Shaping a helical minibinder to fit a glyoxalase

A protein surface that mixes aromatic rings with charged and polar groups poses an awkward problem: a binder must cover the rings without burying the polar groups unpartnered. The site considered here, on a glyoxalase from the Bacteroidota/Chlorobiota group, spreads such a mixture across several strands and loops. The binder is a 73-residue helical miniprotein. All structures and outcomes below are computed, and none has been checked by experiment.

Target sequence: MKDSKDQTDNVDTTPKVTGIGGIFFYSDNPEETKDWYAKNLGIEVNEWGSASFESRNLNKPDEVNSLQWKPFKKGDEYFAPSKKDFMINYQVQNIEALIIKLKENGVTILDSMATYDFGKFIHILDAEGNKIELWESN

Starting binder sequence: MEELDYDLEEIEKNDELIDENPEEIFKALLRLAKRVGVDKNEVYALMMLYRGSDPETKRKIIKALARLIKRAQ

Modelled complex:
């Protein structure tokens, strides 16, 4: 890393993945899956049927990153148009610039940006047809 | 929603209100949650789970958000 004329704390704004915000997968029986993981691996789901895994943000140590783990009922269309049994939510920075870059690279964008006061979501397909959820918090 | 007269108590008690316009109610509650300073990490978890949930779970999430807002007030 080279010093620059600017001595302030610069925030890296490069459009990229910065973490995993969610691991979602189909289960034939989410209640049985919940019980199995609680009994055998100590993963306890909340009333929404998900588990939250928290970690410290190394670049912002006062912040806690959250990863949501949730089995969904197989037969639902939550991961459509993907035919795979999982979907990963990736936490990203500078999501607008990232989407521009993805479009230039010919990546399939599945929907319009869903914008909320706490953040933004959008969905893409990877090269093998896995649905990916991209999200950036505010 | 252009009207800001949603009553948090009404949301918690009225499933039909929620079912008519769940996305609009959820967005309105998120705006209120930000204004009153609800813990961001609790909100992020609810946002990630809301989209993929069936209608019953969406109602529960909306009601949970309403309760978080009441506690922050």
């Amino acid at each position: 890393m080279k010093d620059s004329k600017d001595q302030t704390d610069n925030v890296d704004t490069t459009p990229k993945v910065t973490g995993i915000g969610g691991i979602f997968f189909y289960s034939d029986n989410p209640e049985e899956t919940k019980d199995w993981y609680a009994k055998n691996l100590g993963i306890e789901v909340n009333e929404w049927g998900s588990a939250s895994f928290e970690s410290r943000n190394l670049n912002k140590p006062d912040e806690v990153n959250s990863l949501q783990w949730k089995p969904f009922k197989k037969g639902d269309e939550y991961f459509a148009p993907s035919k795979k049994d999982f979907m990963i939510n990736y936490q990203v920075q500078n999501i607008e610039a990232l989407i521009i870059k993805l479009k230039e690279n010919g990546v399939t964008i599945l929907d319009s940006m869903a914008t909320y006061d706490f953040g933004k979501f959008i969905h893409i397909l990877d090269a093998e047809g896995n649905k990916i959820e991209l999200w950036e918090s505010n | 929603m252009e009207e800001l007269d949603y009553d948090l108590e009404e949301i918690e008690k009225n499933d039909e209100l929620i079912d008519e316009n769940p996305e609009e109610i959820f967005k309105a509650l998120l705006r209120l949650a930000k204004r009153v300073g609800v813990d961001k990490n609790e909100v992020y978890a609810l946002m990630m789970l809301y989209r993929g949930s069936d209608p019953e779970t969406k109602r529960k999430i909306i009601k949970a958000l309403a309760r978080l807002i009441k506690r922050a007030q």

In the starting model, binder helix 4 lies against the strands. Its M48 reaches target G21, Q68, F121 and W135, and its R51 forms a salt bridge with target E133. Helix 3 covers target Y116, D117 and F118, while helices 4 and 5 share target W48, which is easily confused with the binder's own position 48. This design is the first running best, and every mutation refers to the binder.

With K34M+Y44W+M48Y, predicted binding is much weaker. Binder K34 originally hydrogen-bonds to the backbone of target D117, and binder Y44 rests on target F118, W135 and S137. The mutant cannot be placed reliably, so its contacts are unknown. Two enlarged side chains on helix 4 may crowd the strands, but no single mutation can be blamed.

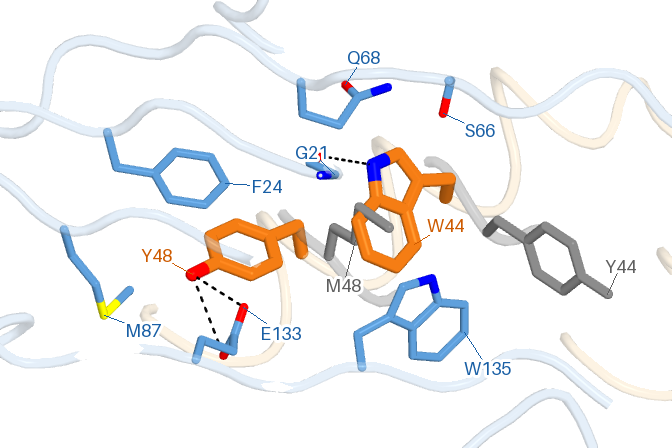
M48Y and Y44W near target F24, Q68 and W135, with old side chains in gray, new ones in orange and target residues in blue. Only one of the repeated predictions is pictured each time, with dashes for its possible hydrogen bonds; the text goes by what most predictions agree on, which may be fewer bonds.

A33N+S53F comes out far behind the starting design in the prediction. It puts a polar amide where alanine touches target F118 and removes the serine hydroxyl that bonds to target K70. Either could be costly, although without a trustworthy bound arrangement this remains a guess.

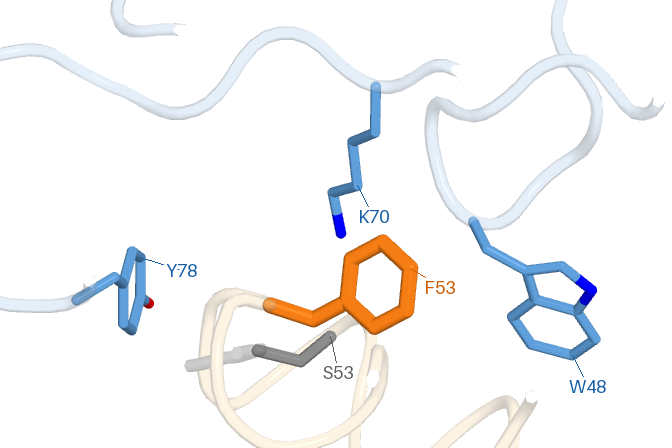
S53F, overlaid on the earlier design's pose, with target W48, K70 and Y78.

K34A+R51M is predicted to weaken binding. Alanine still touches target F118 but cannot bond to the D117 backbone. Methionine exchanges the salt bridge to target E133 for contact with Y116 and F121. The added nonpolar contact apparently does not repay the combined losses.

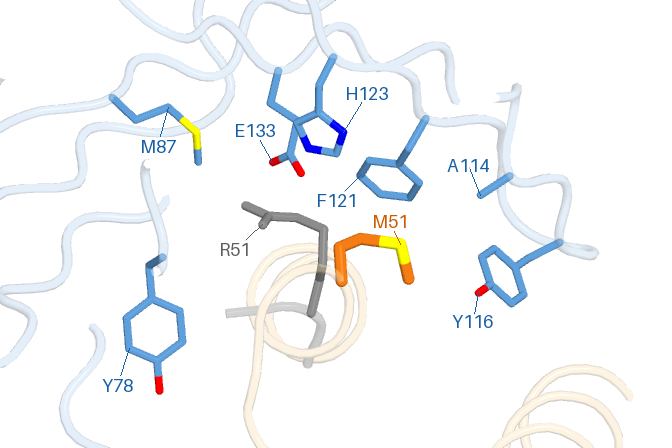
R51M among target Y116, F121, H123 and E133.

V43K+M48T+K60I is predicted to destabilize the complex. Binder K43 gains a salt bridge to target D117, while position 60 stays peripheral. Binder T48 meets target F24, Q68 and K70 but leaves F121 and W135, and the whole binder shifts, breaking the bond from its K34 to the target backbone. A short, polar threonine is plausibly a poor cover for those two rings.

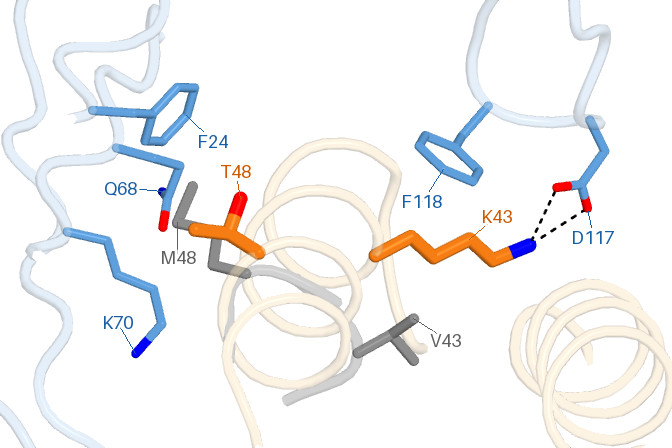
M48T and V43K with target F24, Q68, K70, D117 and F118, the old binder overlaid on the new pose.

M48L+L49T comes out ahead in the prediction. Binder L48 gives up target G21 but retains Q68, F121 and W135. Binder T49 replaces leucine's nonpolar contact with target W48 by a hydrogen bond, and binder T57 also settles against that ring. The pair seems to sort the chemistry well, with a hydrophobic side chain on the aromatic patch and a small polar one near target S50, Q68 and K70. Both mutations carry forward into the running best.

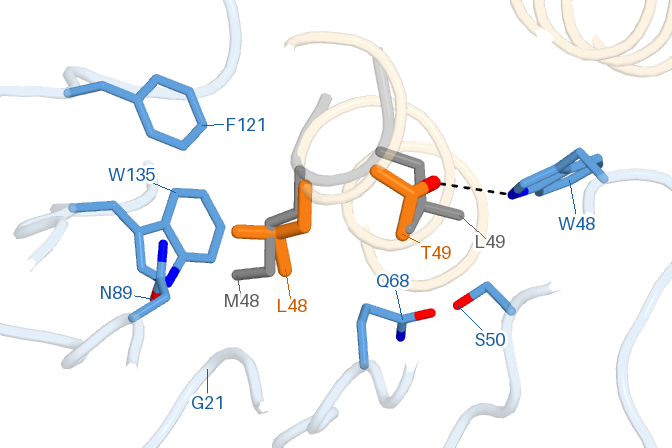
M48L and L49T with target W48, S50, Q68, F121 and W135.

For A33F+K60Q+I61D, predicted binding is much weaker than for the new running best. Despite its size, binder F33 loses alanine's contact with target F118, and binder Q60 finds no lasting partner. Aspartate only grazes target W48, where isoleucine sits snugly. A carboxylate prefers water to an aromatic face, which may explain part of the drop.

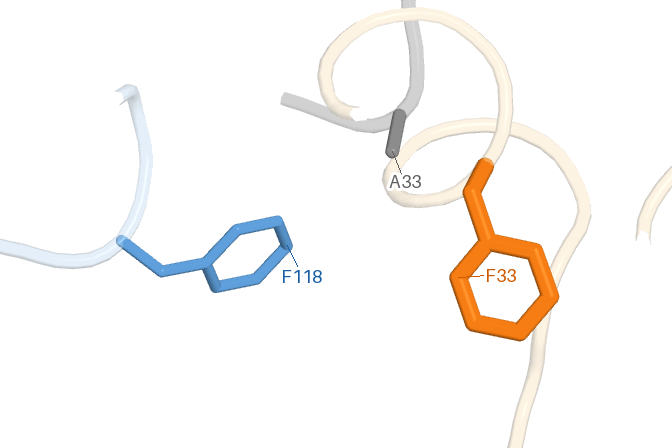
A33F beside target F118.

N41Q+V43M falls behind in the prediction. The longer glutamine reaches target V64 and bonds to its backbone, while methionine keeps valine's contact with target F118. These contacts do not explain the loss, a reminder that an extra hydrogen bond guarantees nothing.

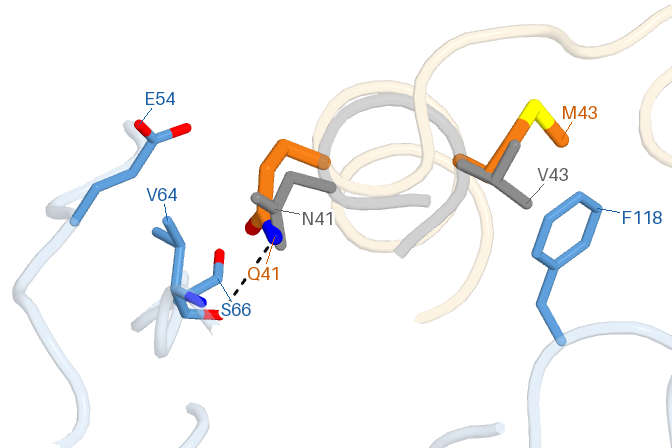
N41Q and V43M with target V64, S66 and F118.

L48T+T49L+G52H is predicted to weaken binding. Binder H52 gains contact with target F72 and a hydrogen bond to E133. However, binder T48 trades target Q68, F121 and W135 for F24 alone, and binder L49 cannot hydrogen-bond to target W48. Threonine at 48 again abandons the same two rings, a likely contributor.

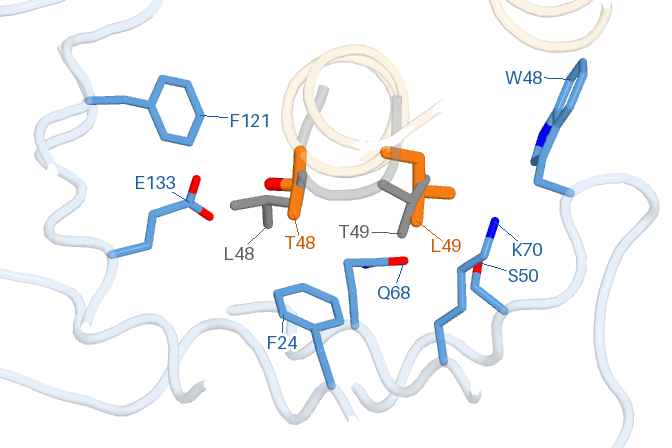
T49L and L48T with target F24, W48, Q68, K70 and F121.

N41W+M47A+G52Q is predicted to destabilize the complex severely. Tryptophan spreads over target N65, S66 and W135, and glutamine reaches target F72 and Y78. Alanine, though, is too short to span target Y116, F118 and F121 as methionine does. Gains at the edges probably cannot offset a hole in the middle, though the bulky tryptophan may carry its own cost.

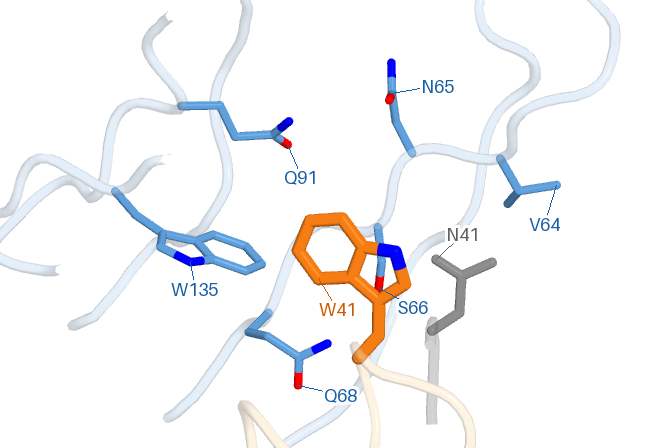
N41W with target V64, N65, S66 and W135.

With L30E+S53W+R67Y, the design lands far behind in the prediction. Binder E30 keeps leucine's aromatic partners and bonds to the backbone of target D117 and F118, but sits near the negative charge of D117. Binder W53 finds target Y78. Tyrosine at 67 forfeits arginine's salt bridge to target E47, and binder T49 loses its hydrogen bond to target W48. Those two lost polar links may matter, but their effects cannot be separated from the rest.

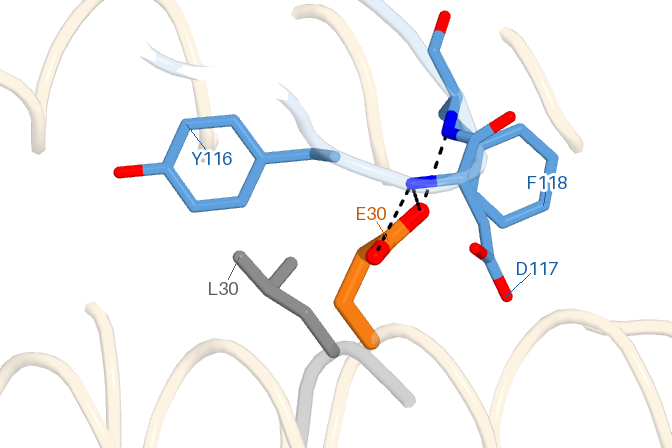
L30E with target Y116, D117 and F118.

R31K+Y44W leaves predicted binding about the same. Lysine preserves the hydrogen bond from its own backbone to target D117 and adds a salt bridge. Tryptophan covers target F118, W135 and S137 as tyrosine does, bonding to the backbone of F118 instead of N138. These look like even exchanges, and neither is kept.

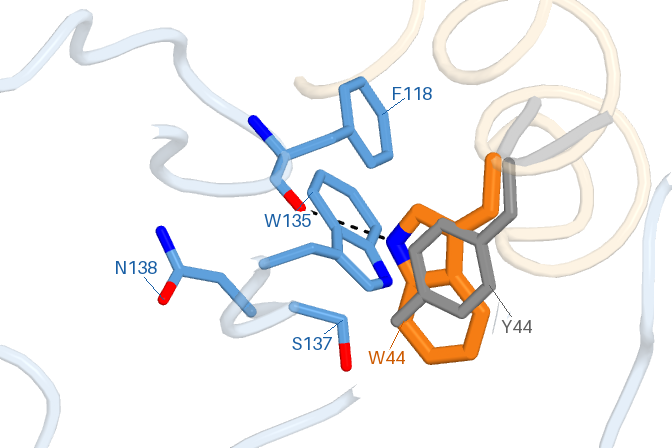
Y44W with target F118, W135, S137 and N138.

Y44N+M47L+L48I is predicted to strengthen binding. Binder N44 stays against target W135 and hydrogen-bonds to S137, so a ring is not required here. Binder L47 retains all of methionine's aromatic partners, while binder I48 adds target F24 to Q68, F121 and W135. Binder F26 and R51 also close onto target Y116. Branched hydrophobic side chains may fit these rings more closely, but the credit belongs to the three mutations together, and this mutant becomes the running best.

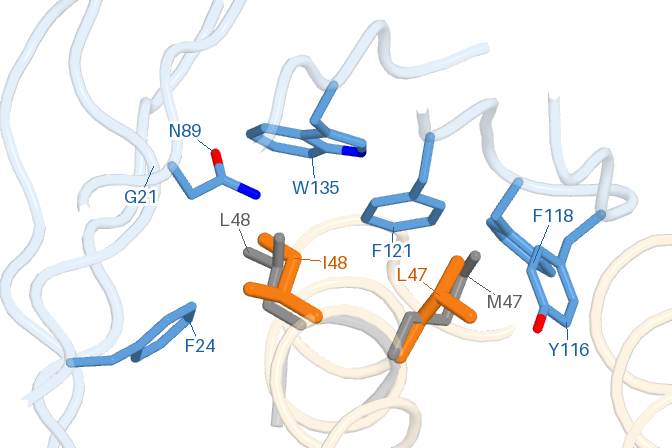
L48I and M47L with target F24, Y116, F118, F121 and W135.

L30Y+N44F makes predicted binding much weaker. Phenylalanine touches target W135 but cannot bond to S137. Tyrosine keeps leucine's partners, yet binder F26 and K27 leave target Y116, and binder A33 leaves target F118. This suggests that the larger residue at 30 props helix 3 away from the surface.

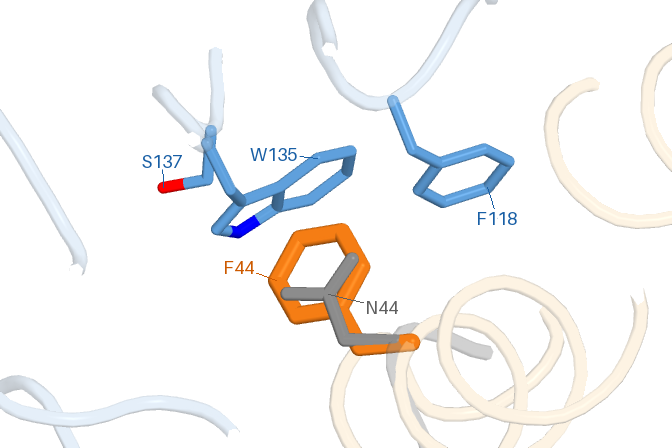
N44F with target F118, W135 and S137.

L47V+R51E+G52P comes out far behind in the prediction. Valine touches target F121 and W135 but no longer Y116 or F118. Glutamate still bonds to target Y116, but faces E133 with a like charge where there was a salt bridge. Proline meets target F24 and F72, though it lacks the backbone NH that a helix uses. Poorer coverage, repulsion and helix distortion could all contribute.

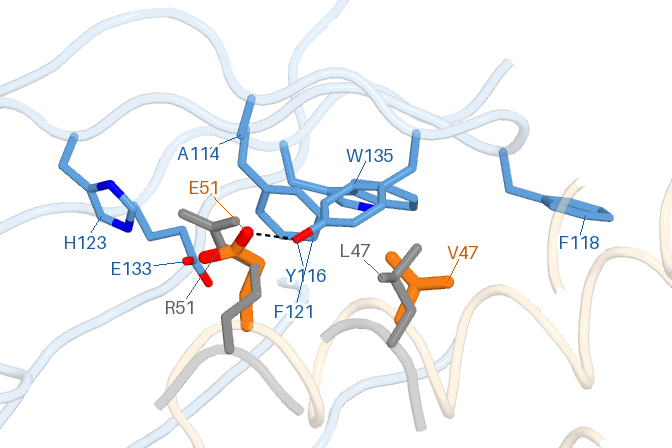
R51E and L47V with target Y116, F118, F121, E133 and W135.

For I61S+R67Y, predicted binding is weaker. Serine hardly reaches target W48, and tyrosine again gives up the salt bridge to target E47. Both mutations loosen the modelled hold of helix 5 on the same loop, a reasonable explanation for the decline.

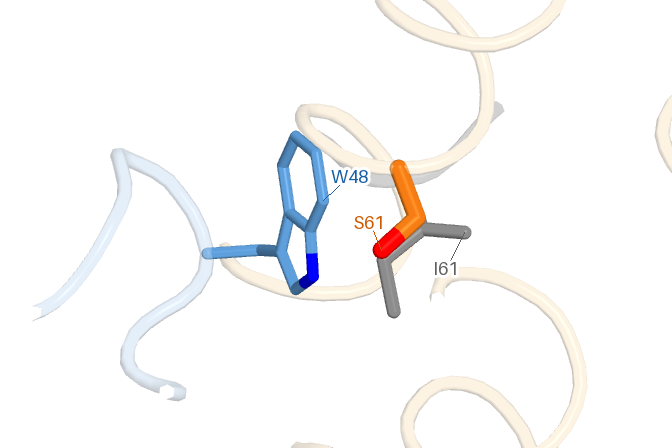
I61S beside target W48.

L30E+I48V+R51L comes out roughly level with the running best in the prediction and is not adopted. Binder E30 again bonds to the target backbone near the charge of D117. Valine loses target F24 but holds Q68, F121 and W135. Leucine stays on target Y116 and F121 without arginine's polar links, while binder E23 picks up a hydrogen bond to target Y116. Gains may balance losses here, so neither glutamate at 30 nor losing the bridge to target E133 is necessarily ruinous.

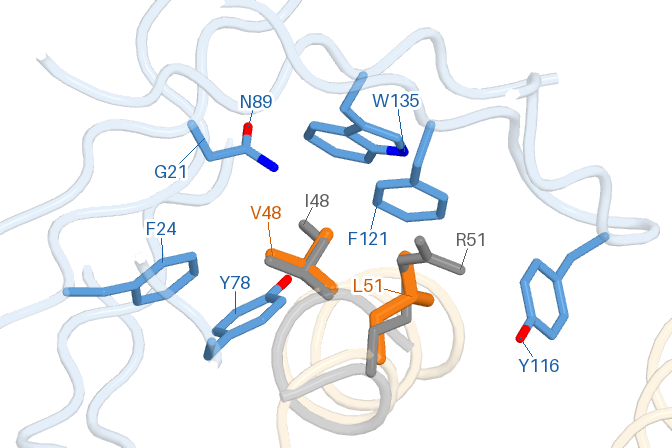
I48V and R51L with target F24, Y116, F121 and W135.

The best design overall carries Y44N+M47L+M48I+L49T relative to the start, all on helix 4. Its predicted binding is much stronger than the starting design's, and its interface is modelled with confidence.

Final binder sequence: MEELDYDLEEIEKNDELIDENPEEIFKALLRLAKRVGVDKNEVNALLITYRGSDPETKRKIIKALARLIKRAQ

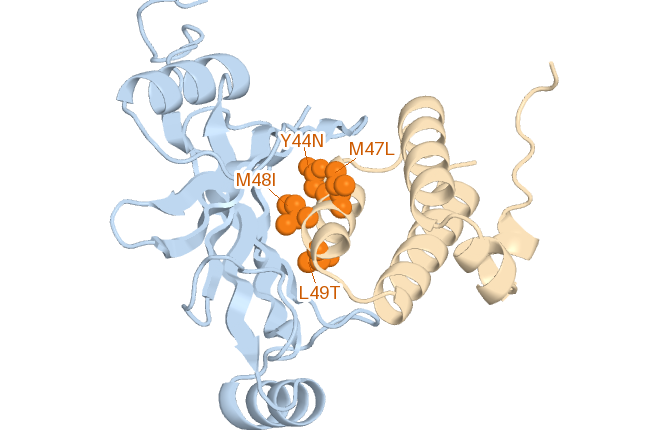
The whole final complex, with the target in pale blue, the binder in pale orange and side chains that differ from the start as orange spheres.

Against this target, the predictions favor medium-sized hydrophobic side chains at the center of helix 4: leucine at binder 47 for target Y116, F118 and F121, and isoleucine at binder 48 for target F24, F121 and W135. Small hydrogen-bonding residues suit the flanks, with binder N44 facing target S137 and binder T49 facing target W48. Arginine at binder 51 offers both aromatic contact and a charge partner for target E133, although leucine is tolerated in one combination.

Around that center, the predictions favor keeping binder L30 and A33 compact against target F118, binder K34 on the backbone of target D117, a hydrophobic binder I61 on target W48, and a positive binder R67 near target E47. They argue against shortening binder 47, placing threonine at 48, making 61 polar, adding rings at 30, 33 or 53, and combining an acid at 51 with proline at 52. Because every mutant changes several residues, these are patterns across combinations, and no single substitution is tested alone.